# Designing an antibody against a RelE/ParE family toxin

The target is a bacterial RelE/ParE family toxin from a type II toxin-antitoxin system.

Target sequence: MYEVIFTRRARKAMSRYPRREYERVLQAIEGLAEDPRPAGARKMRGTGHLEERRIRVGRDYRVIYRIDDEAQDVLILEAGHRQGIY

Starting antibody Fv: VH: EVQLVESGPALVKPTQTLTLTCSFSGFSVSSKTVYVSWIRQPPGKALEWLALIPLPGSSNYITYSSSLKTRLTISKDTSKSQVVLTMTNMDPVDTATYYCARARRSFLARTLTLDLWGRGTLVTVSS VL: QPVLTQPPSASGTPGQRVTISCSGSSSNIGGFVVSWYQQVPGTAPKLLIYGEDYFRSGVPDRFSGSKSATSASLAISGLQSEDEADYYCAAQGSSLSGRFVFGGGTKLTVL

The two are predicted to dock like this:
């Protein structure tokens, strides 16, 4: 089971979400602890052993994260609204 | 299920050698980022770090508290999922709860954190 | 060996902001990564913050950390009764294998 870690930036961004959207995004992020590569997770800037992926949550939210299989970490790099409203 | 469990005597007489075993489960011993650490806490007092050993690789990277290093030895047997701490010449001031903990290097590879702790075992040193 | 100094106690009422400091005896804590641990009485400590900028899942967003060249701080905003605990800062030494150093701990009371 992977440890999920938040950057200060991602945590601050999520704190501004409406409560219902915060809970949806957080639940999706917590799912990455069990499966860091869920269906629909899109590989982003993968270079060799450094893997970044994106998941979408609902229509308007996305989470960009990094997987380190050796350390068993998932680092939440960004959590954002598609149009930057929050 | 990821766990660490400390075991050893509850009572030790002054001058004796204390031997504590940390039995761990549920995490890989092959990761270069995983260590086991021992920490103690005298009743009502602060945490005091004792020792650190990497689970994989060479014992050359073992570190000890500078003030206690002449009394401490840490070793591992990864085939048994165990880490052993010995502390010689016990004294009543060494009465404490002794914890083993998993130490992991963050993906930044610059520091260690103690991200999983055993429940601790109280060791009393008294005649 | 470096010494990390914390106030022995801190207190606040529910809803207040409380700050717990962690300072180094030899001046330059800025070269170390400082982590924070919470210990509820009768239990083992648990990790709250990886350094200043990284947070474990499940840590409430009212907890935050900061660091300067000479000190680190844990801040708790919107203080709640369940935040009553002992808090420890910790740093790893500058050597390659590094020694761990804990601060003296701060007992936080929620009035």
């Amino acid at each position: 089971m992977y440890e999920v870690i938040f950057t200060r930036r991602a945590r601050k961004a999520m704190s501004r979400y409406p409560r219902r959207e915060y809970e949806r995004v957080l639940q999706a992020i917590e799912g990455l602890a069990e499966d860091p590569r869920p269906a629909g997770a899109r590989k982003m800037r993968g270079t060799g052993h450094l893997e970044e992926r994106r998941i979408r949550v609902g229509r308007d939210y996305r989470v960009i994260y990094r997987i380190d299989d050796e350390a068993q970490d998932v680092l939440i790099l960004e959590a954002g609204h598609r149009q930057g409203i929050y | 299920e990821v766990q660490l469990v400390e075991s050893g005597p509850a009572l030790v007489k002054p001058t004796q050698t204390l031997t504590l075993t940390c039995s761990f489960s549920g995490f890989s011993v092959s990761s270069k980022t995983v260590y086991v650490s021992w920490i103690r806490q005298p009743p009502g007092k602060a945490l005091e770090w004792l020792a650190l050993i990497p689970l994989p690789g060479s014992s050359n990277y073992i570190t000890y508290s500078s003030s206690l290093k002449t009394r401490l030895t840490i070793s591992k047997d990864t085939s048994k999922s165990q880490v052993v701490l010995t502390m010689t010449n016990m004294d009543p001031v060494d009465t404490a709860t002794y914890y083993c903990a998993r130490a992991r290097r963050s993906f930044l590879a610059r520091t260690l954190t103690l991200d999983l702790w055993g429940r601790g075992t109280l060791v009393t040193v008294s005649s | 060996q470096p010494v990390l100094t914390q106030p022995p106690s801190a207190s606040g009422t529910p809803g207040q902001r409380v700050t717990i400091s962690c300072s180094g005896s030899s001046s330059n804590i800025g070269g170390f990564v400082v982590s924070w641990y919470q210990q509820v009485p009768g239990t083992a400590p648990k990790l709250l913050i990886y350094g200043e900028d990284y947070f474990r899942s499940g840590v409430p967003d009212r907890f935050s950390g900061s660091k300067s060249a000479t000190s680190a701080s844990l801040a708790i905003s919107g203080l709640q009764s369940e935040d009553e605990a002992d808090y420890y800062c910790a740093a790893q030494g500058s050597s390659l294998s590094g020694r761990f150093v804990f601060g003296g701990g701060t007992k936080l009371t929620v009035l």

Residues are numbered sequentially along each chain. The target site includes strand residues Glu3 to Phe6, Arg66 to Asp68, Gln72, Asp73 and Leu75, loop residues Thr7, Glu70 and Ala71, and helical Arg8, Arg11 and Glu30.

Nothing here is measured; every structure and effect on binding is a model's prediction. Each mutant is compared with the template, the best design so far. The first template has no reliable docking position.

## Light-chain CDR-L2 and heavy-chain CDR-H3

Problem: Is binding impaired by light-chain Tyr50 to Trp, Asp53 to Asn, Tyr54 to Phe and Ser57 to Gln?

Solution: Yes, the model predicts so. Neither design docks convincingly, so no contacts can explain these edits to CDR-L2 and the neighboring framework.

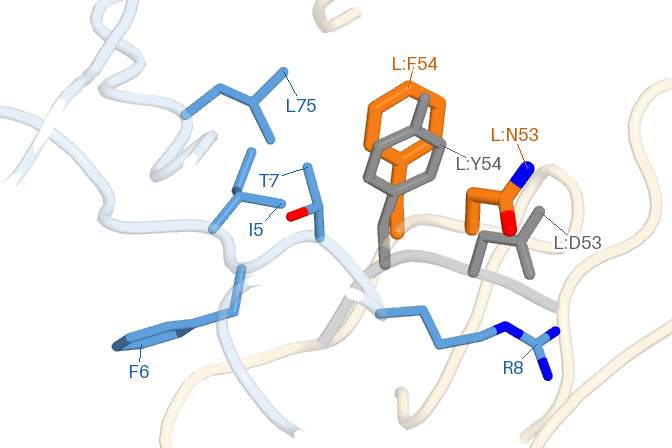
Light-chain Tyr54 to Phe and Asp53 to Asn by target Ile5 to Arg8, with old side chains gray, new ones orange and target residues blue. These views use one predicted model apiece and draw its polar contacts as dashes; the discussion ignores those that don't recur across predictions.

Problem: Would light-chain Glu52 to Pro and Phe55 to Tyr help or hurt the interaction?

Solution: Help, by prediction, and this becomes the template. A defined pose appears, with Tyr55 hydrogen-bonding backbone to backbone with target Phe6 and resting against Arg8 and Arg11. Pro52 makes no lasting contact but may stiffen the loop; the credit cannot be divided.

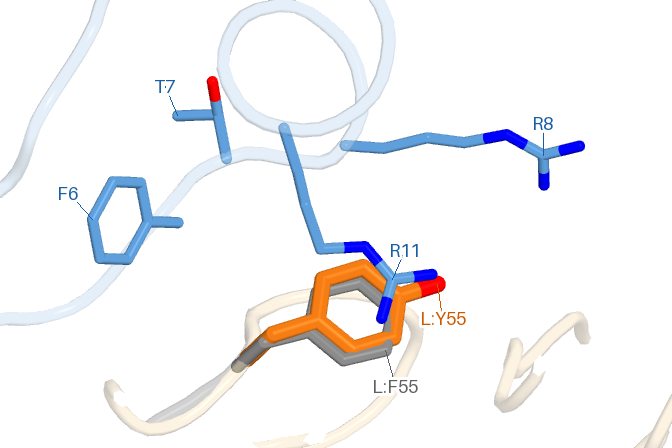
Light-chain Phe55 to Tyr by target Phe6, Arg8 and Arg11.

Problem: Can heavy-chain Ser106 to Gly with light-chain Tyr50 to Trp be regarded as beneficial?

Solution: No, the pair is computed to be detrimental. Ser106 only grazes target Asp73, and glycine loses even that. Trp50 still lies on target Ile5 but drops the tyrosine's hydrogen bond to Glu3, a plausible cost.

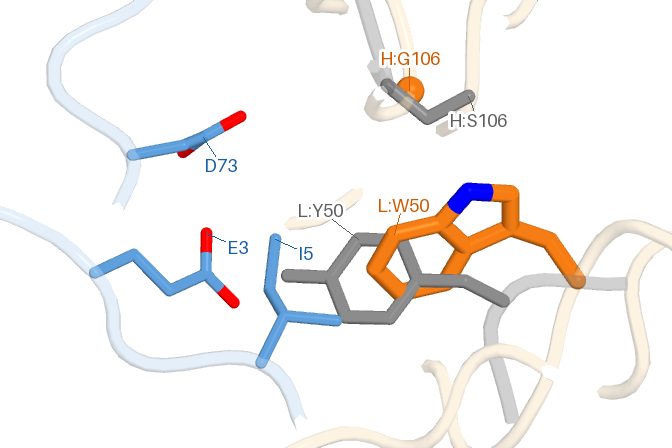
Light-chain Tyr50 to Trp and heavy-chain Ser106 to Gly by target Glu3, Ile5 and Asp73.

Problem: Would the heavy-chain Ala109 to Ile mutant outcompete the template?

Solution: Yes, in the model it would, and it takes over. Alanine has no stable contact, whereas isoleucine reaches target Ile5, probably burying hydrophobic surface. Heavy-chain Phe107 gives up packing, but new hydrogen bonds link heavy-chain Ser106 to target Asp73, and the Lys32 and Phe107 backbones to target Glu70 and Asp68, respectively.

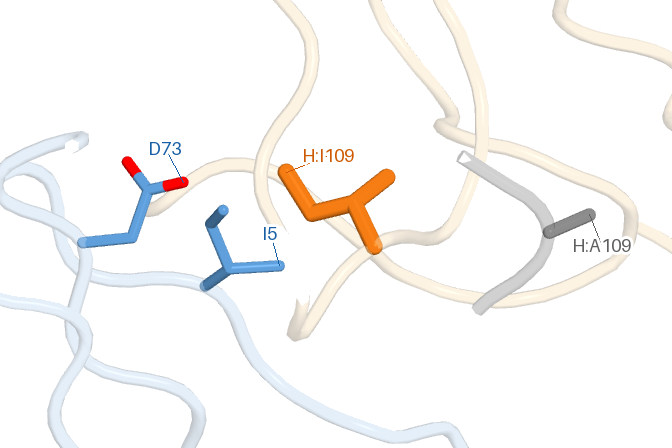
Heavy-chain Ala109 to Ile by target Ile5 and Asp73, with the old binder laid onto the new pose.

Problem: Is binding impaired by heavy-chain Ser106 to His?

Solution: Yes, predicted binding suffers. Histidine keeps the hydrogen bond to target Asp73 and adds packing there and on Ile5. However, the backbone bonds just gained to Glu70 and Asp68 disappear, suggesting that the ring displaces its neighbors in this template.

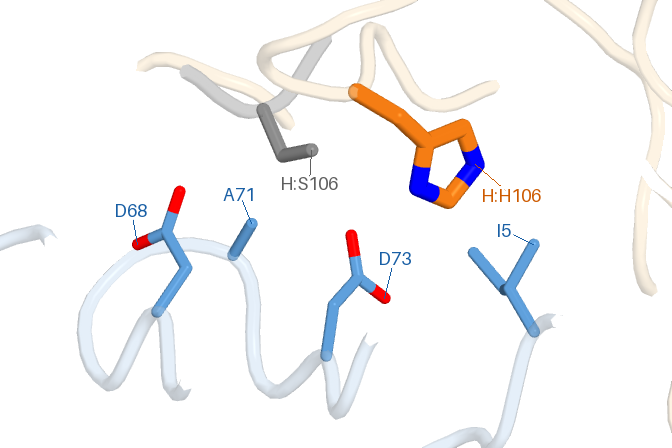
Heavy-chain Ser106 to His by target Ile5, Asp68 and Asp73.

## Heavy-chain CDR-H1 and the other contact loops

Problem: Would heavy-chain Lys32 to Gly with light-chain Tyr50 to Val, Tyr55 to Glu and Arg56 to His help or hurt?

Solution: Hurt, and badly, the model says. The mutant no longer settles into a credible pose. The replaced residues include Tyr50 and Arg56, which hold target Glu3 by a hydrogen bond and a salt bridge, but no single edit can be blamed.

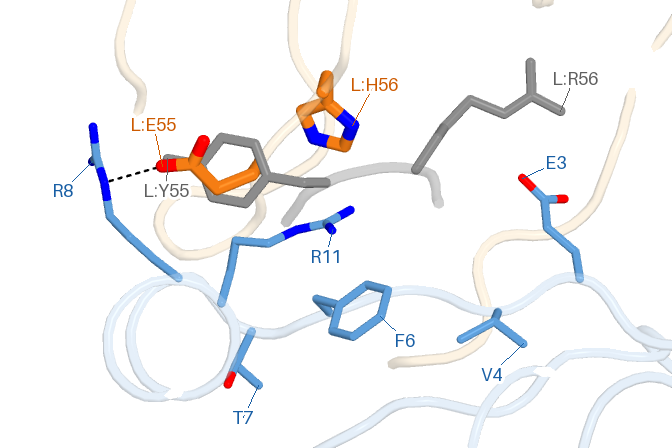
Light-chain Tyr55 to Glu and Arg56 to His by target Glu3, Phe6, Arg8 and Arg11.

Problem: Can heavy-chain Thr33 to Ala with Ser106 to His be regarded as beneficial?

Solution: Yes, a benefit is predicted, and both edits are kept. Position 33 shifts from target Glu70 to Ala71, while His106 hydrogen-bonds to Asp73 and leans on it. Histidine alone loses against the same template, so Ala33 makes the difference here, perhaps by letting the loops sit differently.

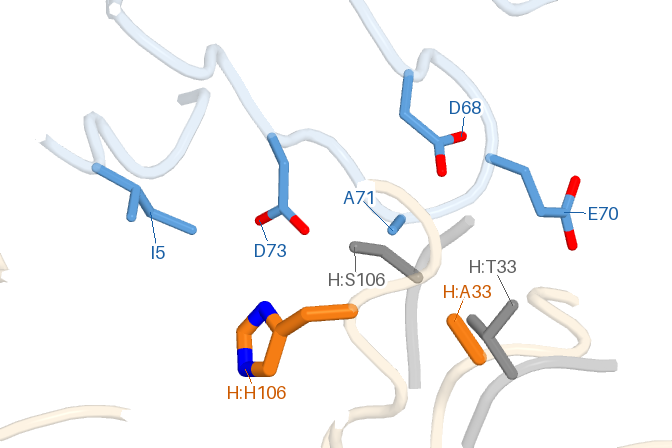
Heavy-chain Ser106 to His and Thr33 to Ala by target Glu70, Ala71 and Asp73.

Problem: Would a mutant with heavy-chain Phe107 to Pro and light-chain Ser95 to Pro outcompete the template?

Solution: No, it is expected to lose. Phe107 sits against target Ala71, whereas proline only brushes Ala71 and Asp68. Position 95, in CDR-L3, makes no consistent contact either way.

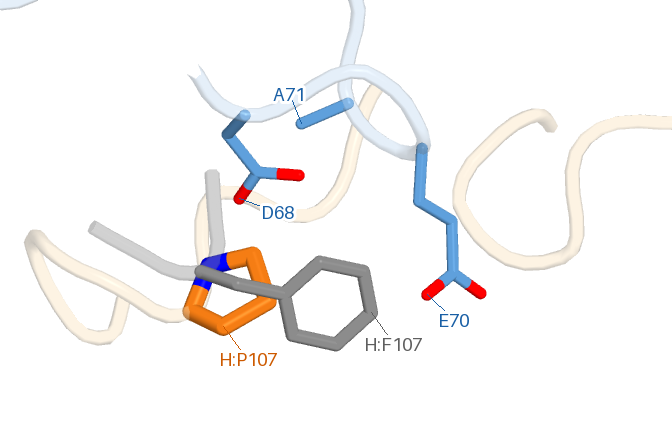
Heavy-chain Phe107 to Pro by target Asp68, Glu70 and Ala71.

Problem: Is binding impaired by heavy-chain Phe107 to Pro alone?

Solution: Yes, severely, in the prediction. Proline packs on target Asp68 instead of Ala71, and heavy-chain Ile109 loses target Leu75. Its rigid backbone may distort CDR-H3. The contacts do not explain why adding light-chain Pro95 softens the loss.

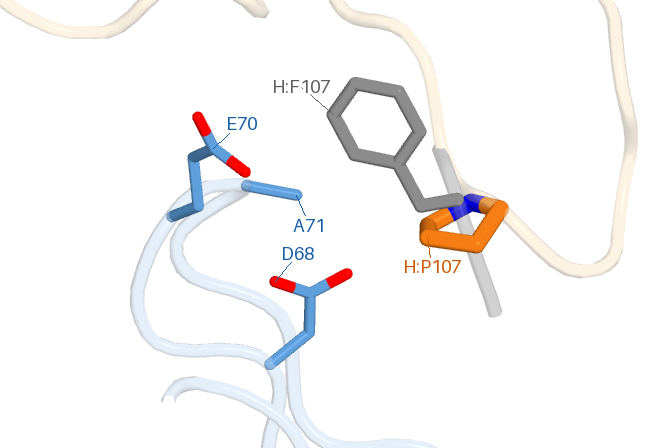
Heavy-chain Phe107 to Pro by target Asp68, Glu70 and Ala71.

Problem: Would reverting light-chain Tyr55 to Phe help or hurt?

Solution: Hurt, as modelled. Phenylalanine keeps the same contacts with target Phe6, Arg8 and Arg11, though light-chain Asp53 stops packing on Arg8. This isolates the hydroxyl as useful, perhaps because it suits the polar surroundings, but no direct bond accounts for it.

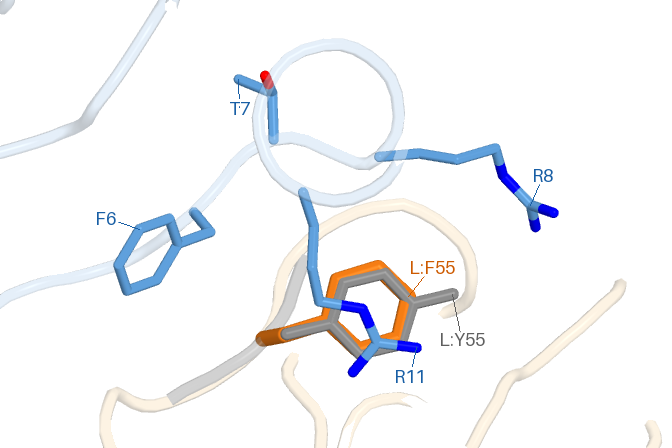
Light-chain Tyr55 to Phe by target Phe6, Arg8 and Arg11.

Problem: Can heavy-chain Ala33 to Phe be regarded as beneficial?

Solution: No, it is predicted to be inconsequential, and alanine stays. The ring adds target Glu70 to the Ala71 contact, while light-chain Ser57 loses a backbone bond to target Val4. Small size is apparently not required at 33.

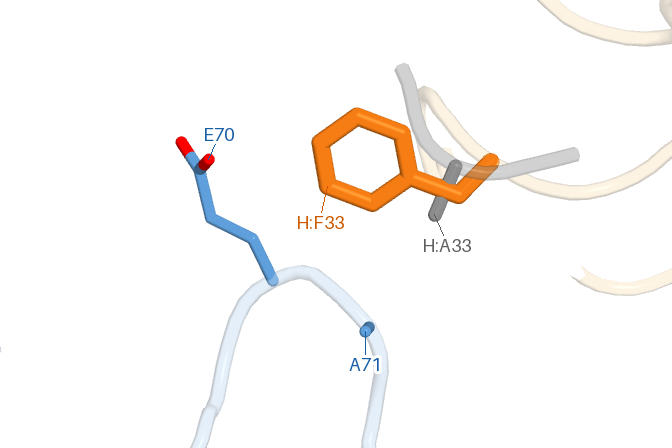
Heavy-chain Ala33 to Phe by target Glu70 and Ala71.

Problem: Would a mutant with heavy-chain Ser31 to Thr, Phe107 to Arg and Thr113 to Ala, plus light-chain Tyr55 to Glu, outcompete the template?

Solution: No, the model has it losing. Arg107 forms salt bridges with target Asp68 and Glu70, and Glu55 with Arg11, but their aromatic predecessors' packing on Ala71 and Arg8 is gone. Thr31 trades a hydrogen bond to target Glu70 for packing, and position 113 stays out of contact. Exposed charge pairs may repay too little of the cost of shedding water.

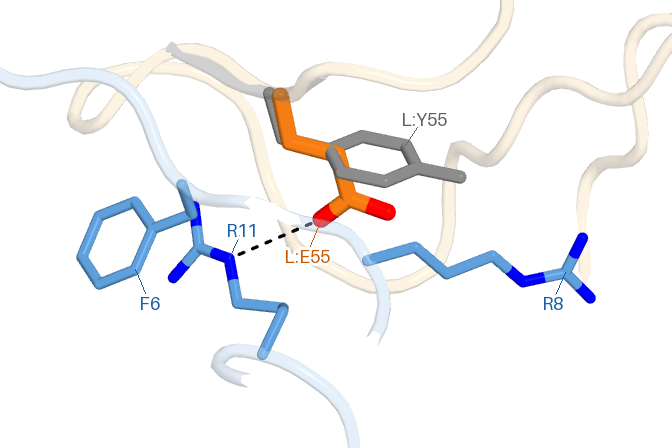
Light-chain Tyr55 to Glu by target Phe6, Arg8 and Arg11.

## The light-chain loops and their heavy-chain neighbors

Problem: Is binding impaired by heavy-chain Leu112 to Val with light-chain Gly31 to Arg, Leu96 to Ser and Gly98 to Leu?

Solution: Not at all; predicted binding is enhanced, and this becomes the template. None of these positions holds a target contact before or after, and the light-chain Ser57 backbone bond to target Val4 is lost. The contacts leave the gain unexplained.

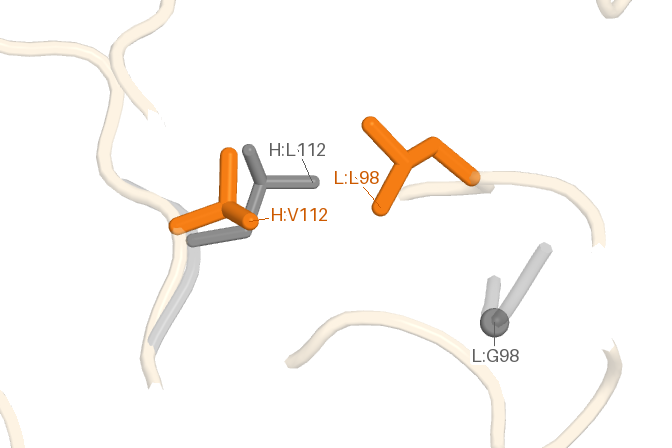
Heavy-chain Leu112 to Val and light-chain Gly98 to Leu, with no target residue close enough to draw.

Problem: Would light-chain Asp53 to Glu and Tyr54 to Asn help or hurt?

Solution: Hurt, by the model's estimate. Glu53 exchanges the salt bridge to target Arg8 for a backbone hydrogen bond. Tyr54 covers target Ile5, Thr7 and Leu75, a largely hydrophobic patch that small, polar asparagine merely skims. Either loss could matter.

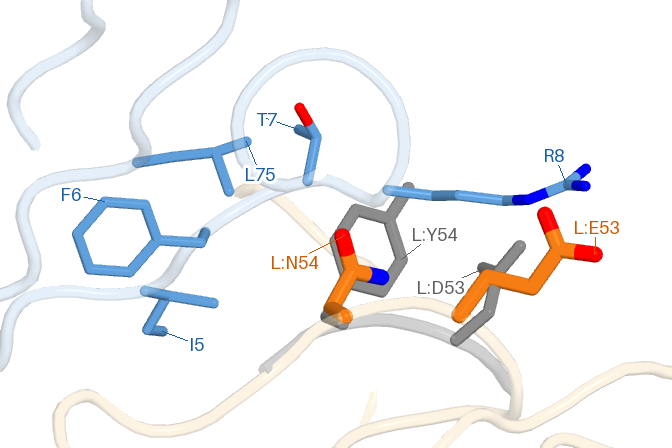
Light-chain Tyr54 to Asn and Asp53 to Glu by target Ile5, Thr7, Arg8 and Leu75.

Problem: Can heavy-chain Phe107 to Met with light-chain Tyr50 to Arg, Tyr54 to Phe and Ser57 to Thr be regarded as beneficial?

Solution: No, it is computed to be strongly detrimental. Phe54 preserves the tyrosine's packing, but Met107 leaves target Ala71, and Thr57 loses serine's hydrogen bond to Glu30. Arg50 gains a salt bridge to target Glu3 while abandoning Ile5. The losses may add up.

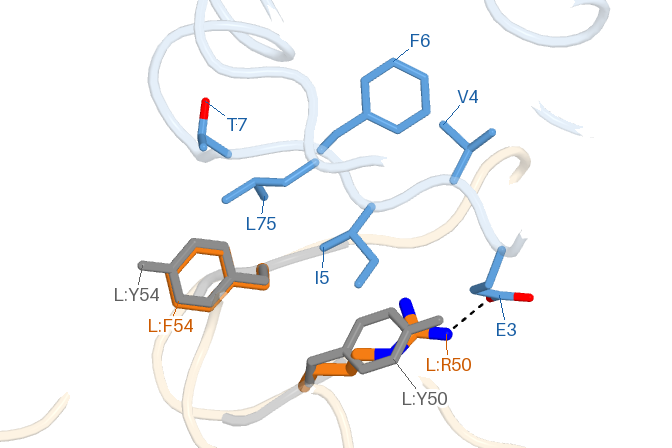
Light-chain Tyr54 to Phe and Tyr50 to Arg by target Glu3, Ile5, Thr7 and Leu75.

Problem: Would a mutant with heavy-chain Ser31 to Arg and light-chain Tyr50 to Phe, Tyr54 to Ser and Ser57 to Trp outcompete the template?

Solution: No, it is predicted to fall far behind. Trp57 spreads across target Val4, Phe6, Leu26, Ile29 and Glu30, and Arg31 moves its hydrogen bonding from Glu70 to Ala71 and Gln72. Yet Ser54 hardly reaches Ile5, and the hydroxyl bonds to Glu3 and Glu30 vanish. New contacts at the rim seem unable to offset losses at the center.

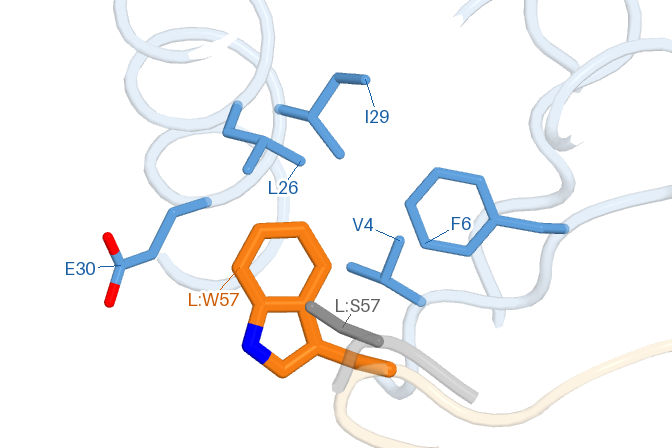
Light-chain Ser57 to Trp by target Val4, Phe6, Leu26, Ile29 and Glu30.

Problem: Is binding impaired by heavy-chain Arg104 to Asn?

Solution: Yes, the prediction is weaker binding. Arginine forms a salt bridge with target Asp73 and hydrogen-bonds to the Ala71 and Gln72 backbones. Asparagine keeps only the Ala71 bond, suggesting that this acidic spot rewards reach and positive charge.

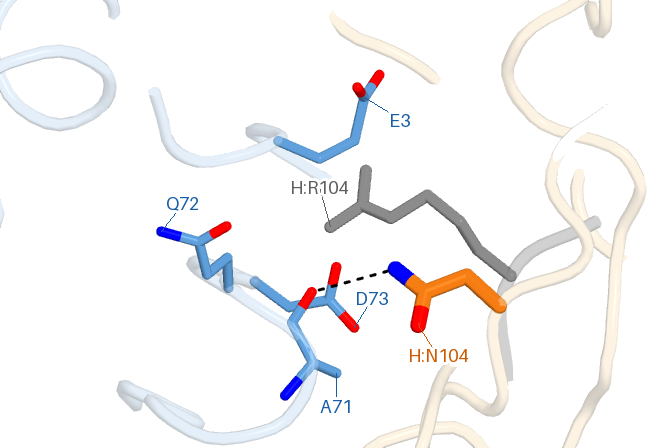
Heavy-chain Arg104 to Asn by target Ala71, Gln72 and Asp73.

## The whole interface

The best design carries heavy-chain Ala33, His106, Ile109 and Val112, and light-chain Arg31, Pro52, Tyr55, Ser96 and Leu98. Its modelled interface is confident, and it is predicted to far surpass the start.

Final sequence: VH: EVQLVESGPALVKPTQTLTLTCSFSGFSVSSKAVYVSWIRQPPGKALEWLALIPLPGSSNYITYSSSLKTRLTISKDTSKSQVVLTMTNMDPVDTATYYCARARRHFLIRTVTLDLWGRGTLVTVSS VL: QPVLTQPPSASGTPGQRVTISCSGSSSNIGRFVVSWYQQVPGTAPKLLIYGPDYYRSGVPDRFSGSKSATSASLAISGLQSEDEADYYCAAQGSSSSLRFVFGGGTKLTVL

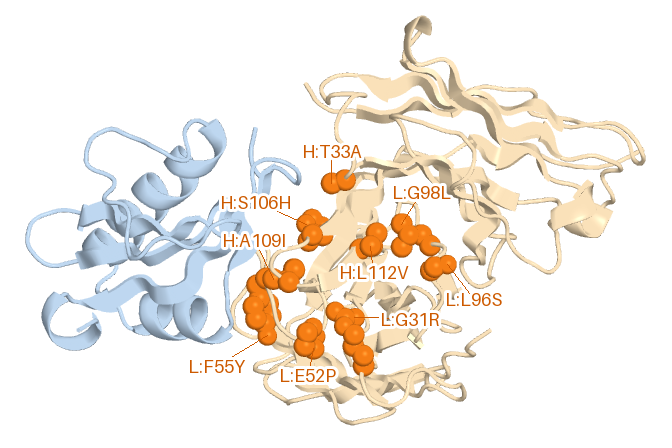
The final complex, with the target pale blue, the binder pale orange and side chains that differ from the start as orange spheres.

The predictions favor hydrophobic cover over target Ile5 and Leu75, supplied by heavy-chain Leu108 and Ile109 and light-chain Tyr50 and Tyr54. Light-chain position 55 prefers tyrosine, pairing its backbone with target Phe6 and laying its ring against Arg8 and Arg11. On the heavy chain, the model favors Phe107 against target Ala71 and the long, positive Arg104 at Asp73, with His106 favored only alongside the Ala33 edit.

Around this core, the favored design matches light-chain Asp53 to target Arg8, Tyr50 and Arg56 to Glu3, and Ser57 to Glu30, though these positions are only edited in groups. The predictions discourage proline at heavy-chain 107, small polar residues at light-chain 54, and trading aromatic packing for extra salt bridges.